# Design review: an antibody Fv against a PqqD family protein

The starting design is an antibody Fv set against the strands and intervening loop of an HPr-rel-A system PqqD family protein from Sphingomonadales. All structures here are computer models, and all outcomes are predictions from scoring them, not measurements.

Target: MIQKYRAAPKDDLIWHDLDSMTLIFHRPSGITHMLADPVPAIIEVMEDAPLSAAEIASRLTASFDVEAGADSENIVLARMEELLALGLVSRVSG

Starting design: VH: EVQLQESGPSLVKPSQTLSLTCSVTGDSSTNGVWNWIRKFPGNKLEYMGYITMRDYTRYNPSLKSRISITRDTSKNQYYLQLNSVTTEDTATYYCAREEFSVGMAYWGQGTTLTVSS VL: DVLMTQTPLSLPVSLGDQASISCRSSQSVRRSRGYNLLEWYLQKPGQSPKLLIYKNSNRLSGVPDRFSGSGSGTDFTLKISRVEAEDLGVYYCFQTLHPPRTFGAGTKLELK

Co-folded model of the target and the binder:
């Protein structure tokens, strides 16, 4: 089973542009997060469905002109650990 | 409803430091982006900078060596400090709260500063 | 700095006229996610600036539907379909994508 991830429900997040950064207010926690690229894009590509880290990496290179590389999935996994800790993403159980 | 009010001196001498306070009442939210803007004689607006609820600041580079924006959440107050003022700093100063996904929806009434010998 | 050029600087009108105010930016203010970080403000005499339009085309709650924003990238227009006395004042466009955030020089909407 390949691990898939799900973004926090869309209705729980309020997005705000601050210059080139993104602020996300998470209603359940009451916390506002300041996020730099590519982290907001990671959350955005999961809007419609849970995705694996590989699927997220693929969508980032296709949709957001993110530099593709042999370790793009590893970059996503590292950022995923941060997002999991913040409660902005969860693991999908099989 | 959120209300903002600027306070501070109306007259400051050249080379002195301007210190202004933005007091916020109504909704006591500490969340948001808090902005300072000034209007010069002749209706030109200049964006000065902001502070976030995580104390992240960004300043207009034209003011970066002279400007400081700080806050005191216990008093729900936001502060502007502008060092080494000249007559070119004569303006009406505004604080404004930036509402998420929108913009600067809440403004203070403004406070006019004259820099004169 | 991104230069925001407004035209005209003064716009004399009669009540009931349609008014159009142009704002051109020296760089695109379109966010990579497709929308434009362009706002319109009105400052009436003796009052603070008031937000009218954000993200180019969204009216703030309470702003009459006679106000509309259009355009994209570097060219933007604020239209007032039927000018009323309460609409008189100075209109500013404002970009928030490129630090420092910058205002246009303003367009004074005034009676002929």
């Amino acid at each position: 089973m390949i691990q898939k991830y799900r973004a926090a429900p869309k209705d729980d997040l309020i997005w705000h542009d601050l210059d080139s950064m993104t602020l996300i207010f998470h209603r359940p926690s009451g916390i506002t997060h300041m996020l730099a690229d590519p982290v907001p894009a990671i959350i955005e590509v999961m809007e419609d469905a849970p995705l694996s880290a590989a699927e997220i990496a693929s969508r980032l290179t296709a949709s957001f002109d993110v530099e593709a590389g042999a370790d793009s999935e590893n970059i996503v996994l590292a950022r995923m650990e941060e997002l999991l800790a913040l409660g902005l993403v969860s693991r999908v159980s099989g | 409803e959120v209300q903002l009010q600027e306070s501070g001196p109306s007259l400051v001498k050249p080379s002195q430091t301007l210190s202004l306070t933005c007091s916020v009442t109504g909704d006591s939210s500490t969340n948001g982006v808090w902005n300072w803007i000034r209007k010069f004689p002749g209706n030109k607006l200049e964006y000065m900078g902001y502070i976030t609820m995580r104390d992240y600041t960004r300043y207009n580079p034209s003011l970066k060596s002279r400007i400081s924006i700080t806050r005191d959440t216990s008093k729900n107050q936001y502060y502007l400090q502008l060092n080494s003022v000249t007559t070119e700093d004569t303006a009406t100063y505004y604080c404004a709260r930036e509402e998420f996904s929108v913009g600067m929806a809440y403004w203070g009434q403004g406070t006019t500063l004259t820099v004169s010998s | 700095d991104v230069l925001m050029t407004q035209t005209p600087l003064s716009l004399p009108v009669s009540l009931g006229d349609q008014a159009s105010i142009s704002c051109r930016s020296s760089q695109s203010v379109r966010r990579s996610r497709g929308y434009n970080l362009l706002e319109w403000y009105l400052q009436k005499p003796g009052q603070s600036p008031k937000l009218l339009i954000y993200k180019n085309s969204n009216r703030l709650s309470g702003v009459p539907d006679r106000f509309s924003g259009s355009g994209s990238g570097t060219d933007f227009t604020l239209k007032i379909s039927r000018v009323e006395a309460e609409d008189l004042g100075v209109y500013y466009c404002f970009q928030t994508l490129h630090p420092p955030r910058t205002f246009g020089a303003g367009t004074k909407l005034e009676l002929k």

Numbering is sequential along each chain, and residues without a heavy-chain or light-chain label are the target's.

The heavy chain covers a largely hydrophobic face. Heavy-chain Phe100 lies across Ile14, His16, Leu23, Phe25 and Thr32, heavy-chain Val33 and Tyr50 meet Leu18, and heavy-chain Glu98 hydrogen-bonds to His16. Arginines engage the acidic residues nearby: heavy-chain Arg58 pairs with Asp19, light-chain Arg31 with Asp17, and light-chain Arg33 with Glu44. Each candidate is made from the baseline, the best design so far, and compared with it.

## The strand face and the Asp19 loop

Heavy-chain Asn31His with Thr52Val — predicted call: better. The histidine keeps the contact with Phe25 but gives up a hydrogen bond to Thr32. The threonine rested on Met34, whereas the valine only grazes Leu18, Leu23 and Met34. Heavy-chain Met53 takes over from heavy-chain Arg54 against Met34, and light-chain Tyr35 loses its hold on Asp17. A less polar surface may suit this face, though neither substitution is tested alone. Both enter the baseline.

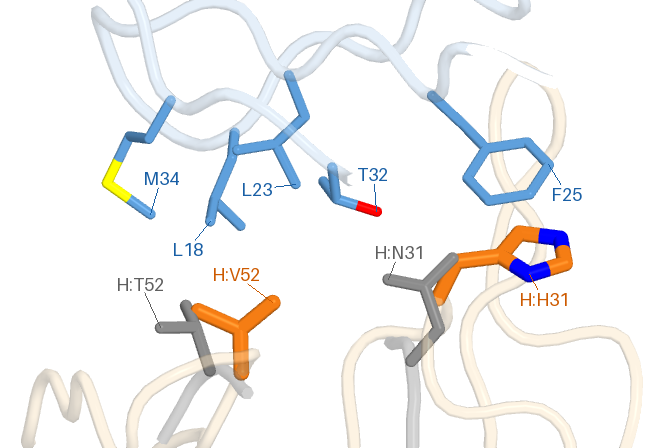
Heavy-chain Asn31His and Thr52Val, old side chains gray and new ones orange, with target Leu18, Leu23, Phe25, Thr32 and Met34 in blue. Dashes in these pictures mark polar contacts in a single prediction; the text goes by what most predictions agree on, which may be fewer bonds.

With light-chain Pro99Leu, the binder is expected to rank alongside the baseline. Proline sits against Asp19 and leucine hardly reaches it, while light-chain Tyr35 regains its hydrogen bond to Asp17. The proline stays.

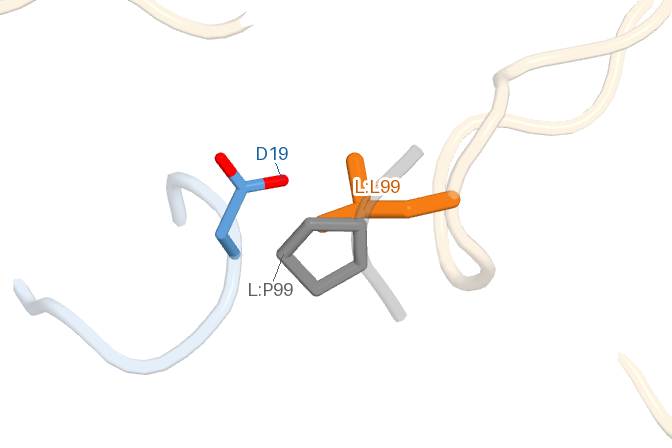
Light-chain Pro99Leu beside target Asp19.

For the candidate carrying heavy-chain Tyr50Gly and light-chain Arg33Val, predicted association is strongly disfavored relative to the baseline. Glycine loses the tyrosine's contact with Leu18 and hydrogen bond to Asp19, and heavy-chain Val33 also leaves Leu18. The arginine, which in this baseline touches Trp15 and Glu44 and pairs with Asp17, gives way to a valine against Phe64. Heavy-chain Arg58 moves onto Leu18, but probably replaces the lost nonpolar cover poorly. Either substitution could contribute, and neither is kept.

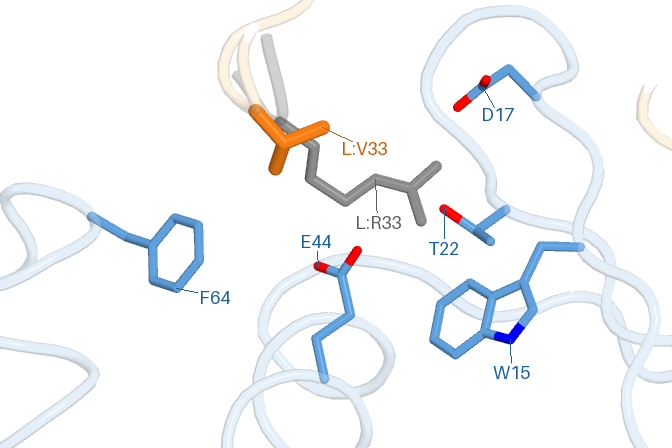
Light-chain Arg33Val with target Trp15, Asp17, Thr22, Glu44 and Phe64.

## Around Asp17 and Leu18

Light-chain Arg31Lys with Tyr35Arg — predicted call: better. Lysine preserves the salt bridge to Asp17 and trades a hydrogen bond to Thr22 for contact with Ser20 and bonds to the backbone of Asp19 and Met21. The new arginine adds a salt bridge to Asp17, which the tyrosine only brushed. Positive groups plausibly suit this cluster of carboxylate and backbone oxygens. The pair is carried forward.

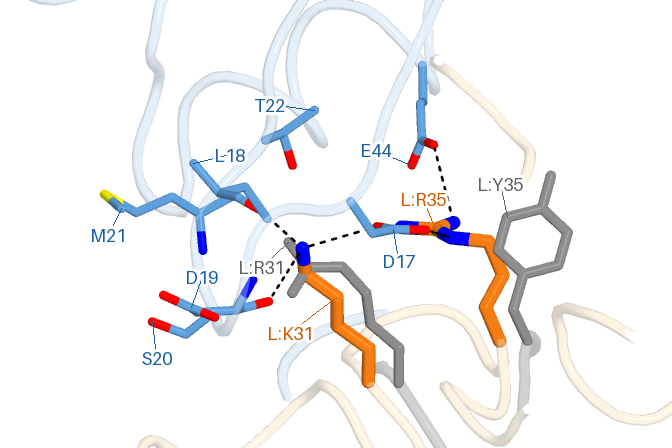
Light-chain Arg31Lys and Tyr35Arg with target Asp17 through Thr22 and Glu44.

With heavy-chain Tyr50Met and light-chain Arg35His, the binder is predicted to rank level with the baseline. Methionine still covers Leu18 but drops the hydrogen bond to Asp19, and histidine loses the salt bridge to Asp17. Among other shifts, light-chain Arg101 releases Asp19 and light-chain Arg33 gains a salt bridge to Asp37. Nonpolar bulk may matter more than the hydroxyl at heavy-chain position 50. The baseline stands.

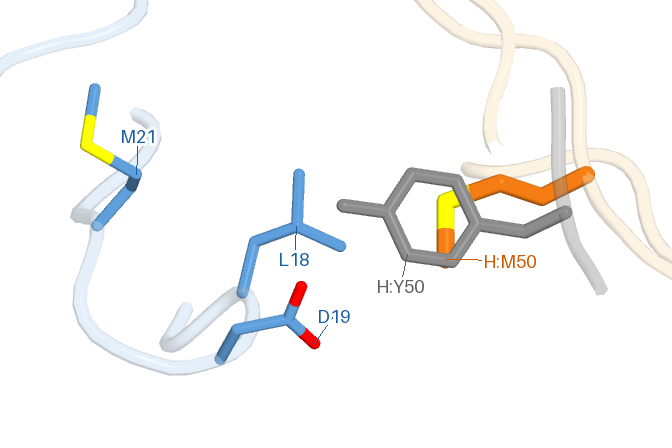
Heavy-chain Tyr50Met with target Leu18, Asp19 and Met21.

## The heavy-chain loops near His16 and Phe25

For the candidate carrying heavy-chain Tyr56Trp and Phe100Tyr, computed association is on par with the baseline. Tryptophan keeps Met34 but loses Met21. The new tyrosine gains a hydrogen bond to Thr32 and loses Ile14, while the backbone bond between heavy-chain Ser101 and Trp15 disappears. These aromatic exchanges appear tolerated together, but are not adopted.

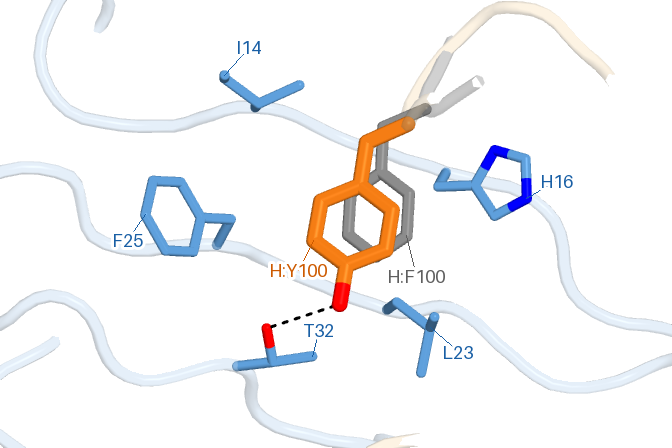
Heavy-chain Phe100Tyr with target Ile14, His16, Leu23, Phe25 and Thr32.

Heavy-chain Val33Ser with Ser101Thr — predicted call: worse. The small, polar serine scarcely meets Leu18, where valine fitted closely. Threonine keeps the backbone hydrogen bond to His16 but loses the one to Trp15, and heavy-chain Phe100 leaves Thr32. These losses seem to outweigh the gains, which include a bond from heavy-chain His31 to Thr32.

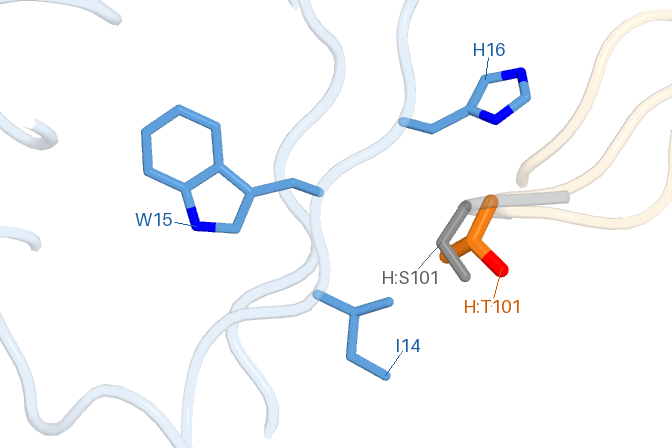
Heavy-chain Ser101Thr with target Ile14, Trp15 and His16.

With heavy-chain Glu98Asn, the binder is expected to rank below the baseline. Asparagine still touches His16 but no longer hydrogen-bonds to it. Since this substitution comes alone, it suggests that glutamate's reach or charge is valuable beside the imidazole ring.

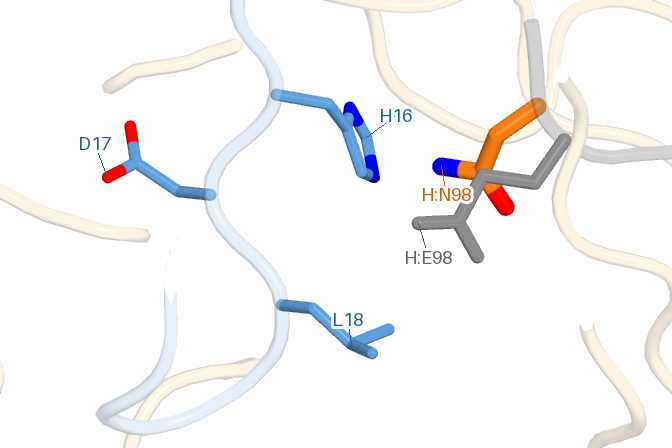
Heavy-chain Glu98Asn with target His16, Asp17 and Leu18.

For the candidate carrying heavy-chain Thr30Gly, predicted association matches the baseline. Threonine only skims Phe25 and glycine makes no lasting contact, so there is probably little to lose. The threonine stays.

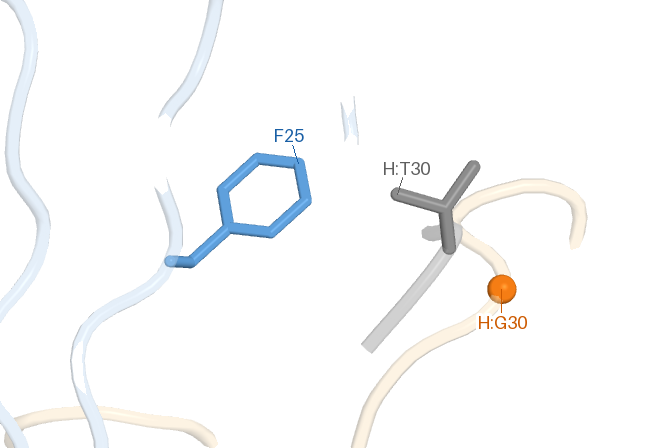
Heavy-chain Thr30Gly beside target Phe25.

Heavy-chain His31Asn with Glu98Asp — predicted call: worse. Returning to asparagine gives up Phe25 for faint contacts with Gly30 and Thr32. Aspartate, though shorter than glutamate, still touches and hydrogen-bonds to His16. The contacts point toward the reversion, but a cost from the shorter acid cannot be excluded.

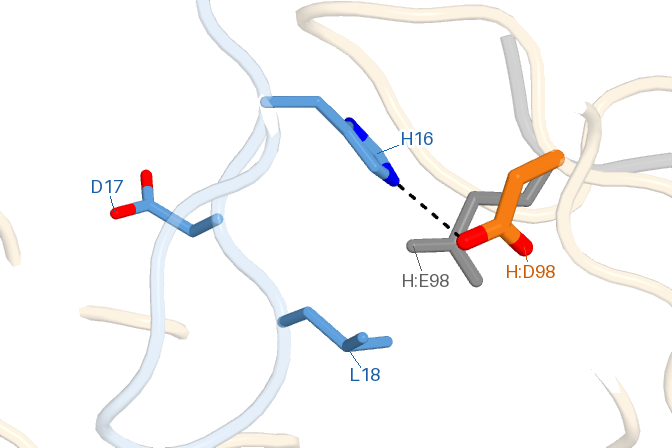
Heavy-chain Glu98Asp with target His16, Asp17 and Leu18.

## Both chains along Trp15 to Met21

With heavy-chain Met53Phe and light-chain Lys31Asn, the binder is predicted to rank alongside the baseline. Phenylalanine covers Thr32 and Met34 as methionine did. Asparagine reduces the lysine's network to a hydrogen bond with Asp17, and light-chain Arg33 replaces light-chain Arg35 as a salt-bridge partner for that aspartate. Neighboring residues may be able to share this job. Neither substitution is kept.

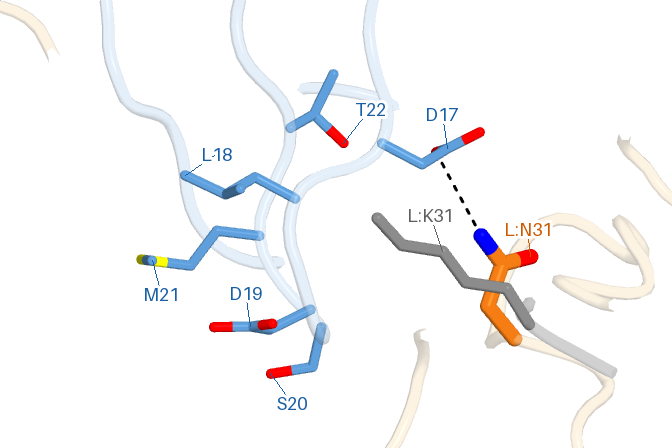
Light-chain Lys31Asn with target Asp17 through Thr22.

For the candidate carrying light-chain Pro99Tyr, modelled association is on par with the baseline. Like leucine earlier, tyrosine makes only glancing contact with Asp19. A larger side chain seems to offer nothing here, and proline remains.

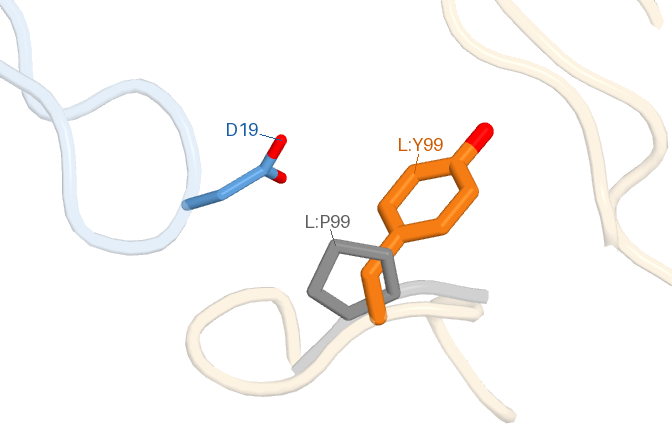
Light-chain Pro99Tyr beside target Asp19.

Heavy-chain Ser101Asn with light-chain Arg101Lys — predicted call: worse. Asparagine retains the backbone bonds to Trp15 and His16, but lysine fails to keep the arginine's salt bridge to Asp19. Arginine's longer reach may be the difference, although the pair does not isolate it. A new bridge from light-chain Lys55 to Asp17 apparently does not compensate.

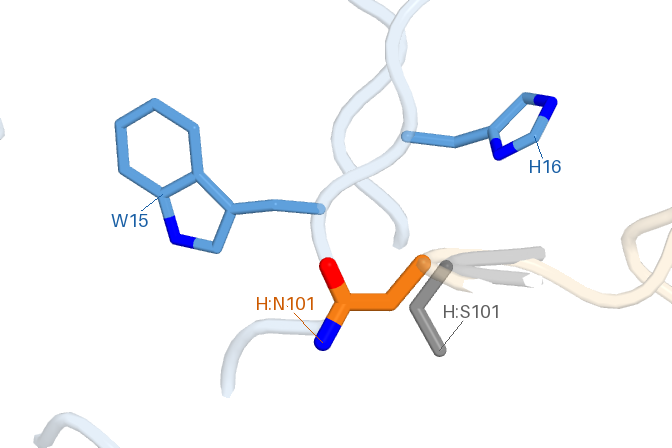
Heavy-chain Ser101Asn with target Trp15 and His16.

With heavy-chain Val33Ile and Tyr50Glu, the binder is expected to fall below the baseline. Isoleucine meets Leu23 instead of Leu18, while glutamate hardly touches Leu18 and loses the bond to Asp19. Light-chain Arg101 also releases Asp19. Uncovering the leucine and placing an acid near the aspartate are both plausible costs.

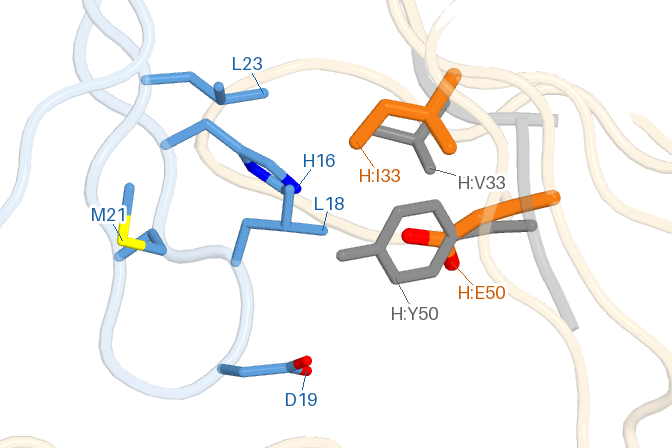
Heavy-chain Val33Ile and Tyr50Glu with target His16, Leu18, Asp19, Met21 and Leu23.

For the candidate carrying light-chain Lys31Tyr, predicted association is disfavored relative to the baseline. Tyrosine still lies against Asp17 and Ser20, but a bond to the Ser20 backbone replaces the salt bridge and the bonds to the Asp19 and Met21 backbone. Lysine, arginine and asparagine all bond directly to Asp17 from this position, which may be what the ring lacks.

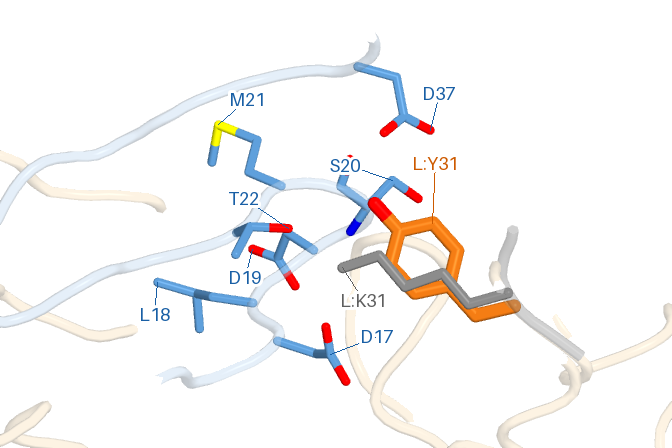
Light-chain Lys31Tyr with target Asp17 through Thr22 and Asp37.

## The flanks near Glu44 and Phe25

Light-chain Arg33Asn — predicted call: better. Arginine lay against Glu44 and formed a salt bridge with it, whereas asparagine hydrogen-bonds to Asp17. A short polar group joining the Asp17 network may be worth more than a flexible side chain reaching to the helix. The substitution joins the baseline.

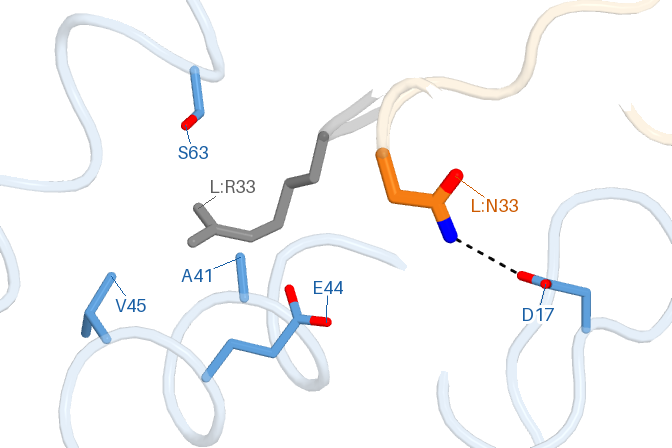
Light-chain Arg33Asn with target Asp17, Ala41, Glu44, Val45 and Ser63.

With heavy-chain His31Trp, the binder is predicted to rank below the baseline. Tryptophan leaves Phe25 for His16, Leu23 and Thr32, hydrogen-bonding to the threonine. Heavy-chain Phe100 loses those same residues, so the larger ring appears to compete with its neighbor for surface already covered.

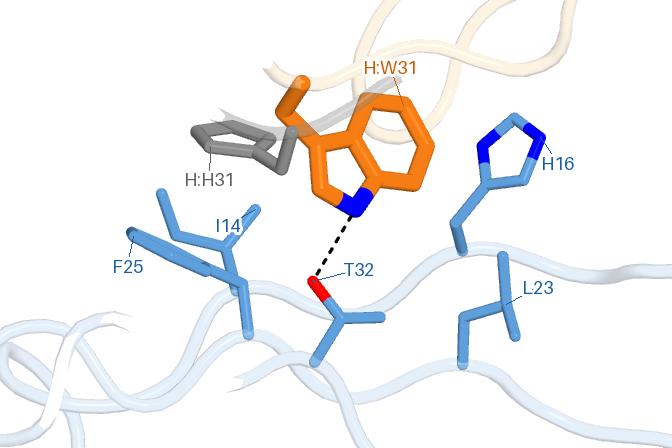
Heavy-chain His31Trp with target Ile14, His16, Leu23, Phe25 and Thr32.

## The whole interface

The best design combines heavy-chain Asn31His and Thr52Val with light-chain Arg31Lys, Arg33Asn and Tyr35Arg. It is predicted to bind far better than the start, and its interface is modelled with confidence.

Final design: VH: EVQLQESGPSLVKPSQTLSLTCSVTGDSSTHGVWNWIRKFPGNKLEYMGYIVMRDYTRYNPSLKSRISITRDTSKNQYYLQLNSVTTEDTATYYCAREEFSVGMAYWGQGTTLTVSS VL: DVLMTQTPLSLPVSLGDQASISCRSSQSVRKSNGRNLLEWYLQKPGQSPKLLIYKNSNRLSGVPDRFSGSGSGTDFTLKISRVEAEDLGVYYCFQTLHPPRTFGAGTKLELK

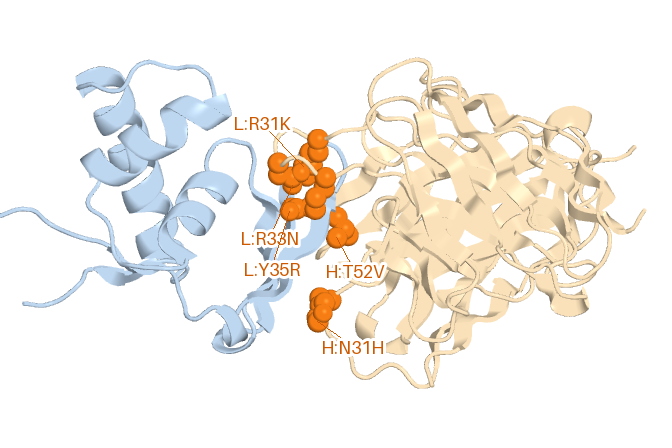
The final complex, target pale blue and binder pale orange, with side chains that differ from the start as orange spheres.

On the strand face, the predictions favor an aromatic ring at heavy-chain position 100, with heavy-chain His31 beside it on Phe25 and heavy-chain Glu98 bonded to His16. They favor covering Leu18 with heavy-chain Val33 and a large uncharged side chain at heavy-chain position 50, though that evidence comes from paired substitutions. Hydrophobic or aromatic residues at heavy-chain positions 53 and 56 cover Met34, and heavy-chain Ser101 supplies backbone bonds to Trp15 and His16.

Along the acidic stretch, the predictions favor surrounding Asp17 with positive charges and hydrogen-bond donors, here light-chain Lys31, Asn33 and Arg35, while heavy-chain Arg58 and light-chain Arg101 pair with Asp19. The salt bridge to Glu44 appears dispensable. They disfavor tryptophan at heavy-chain position 31, asparagine at heavy-chain position 98 and tyrosine at light-chain position 31, as well as combinations that put glycine or an acid at heavy-chain position 50.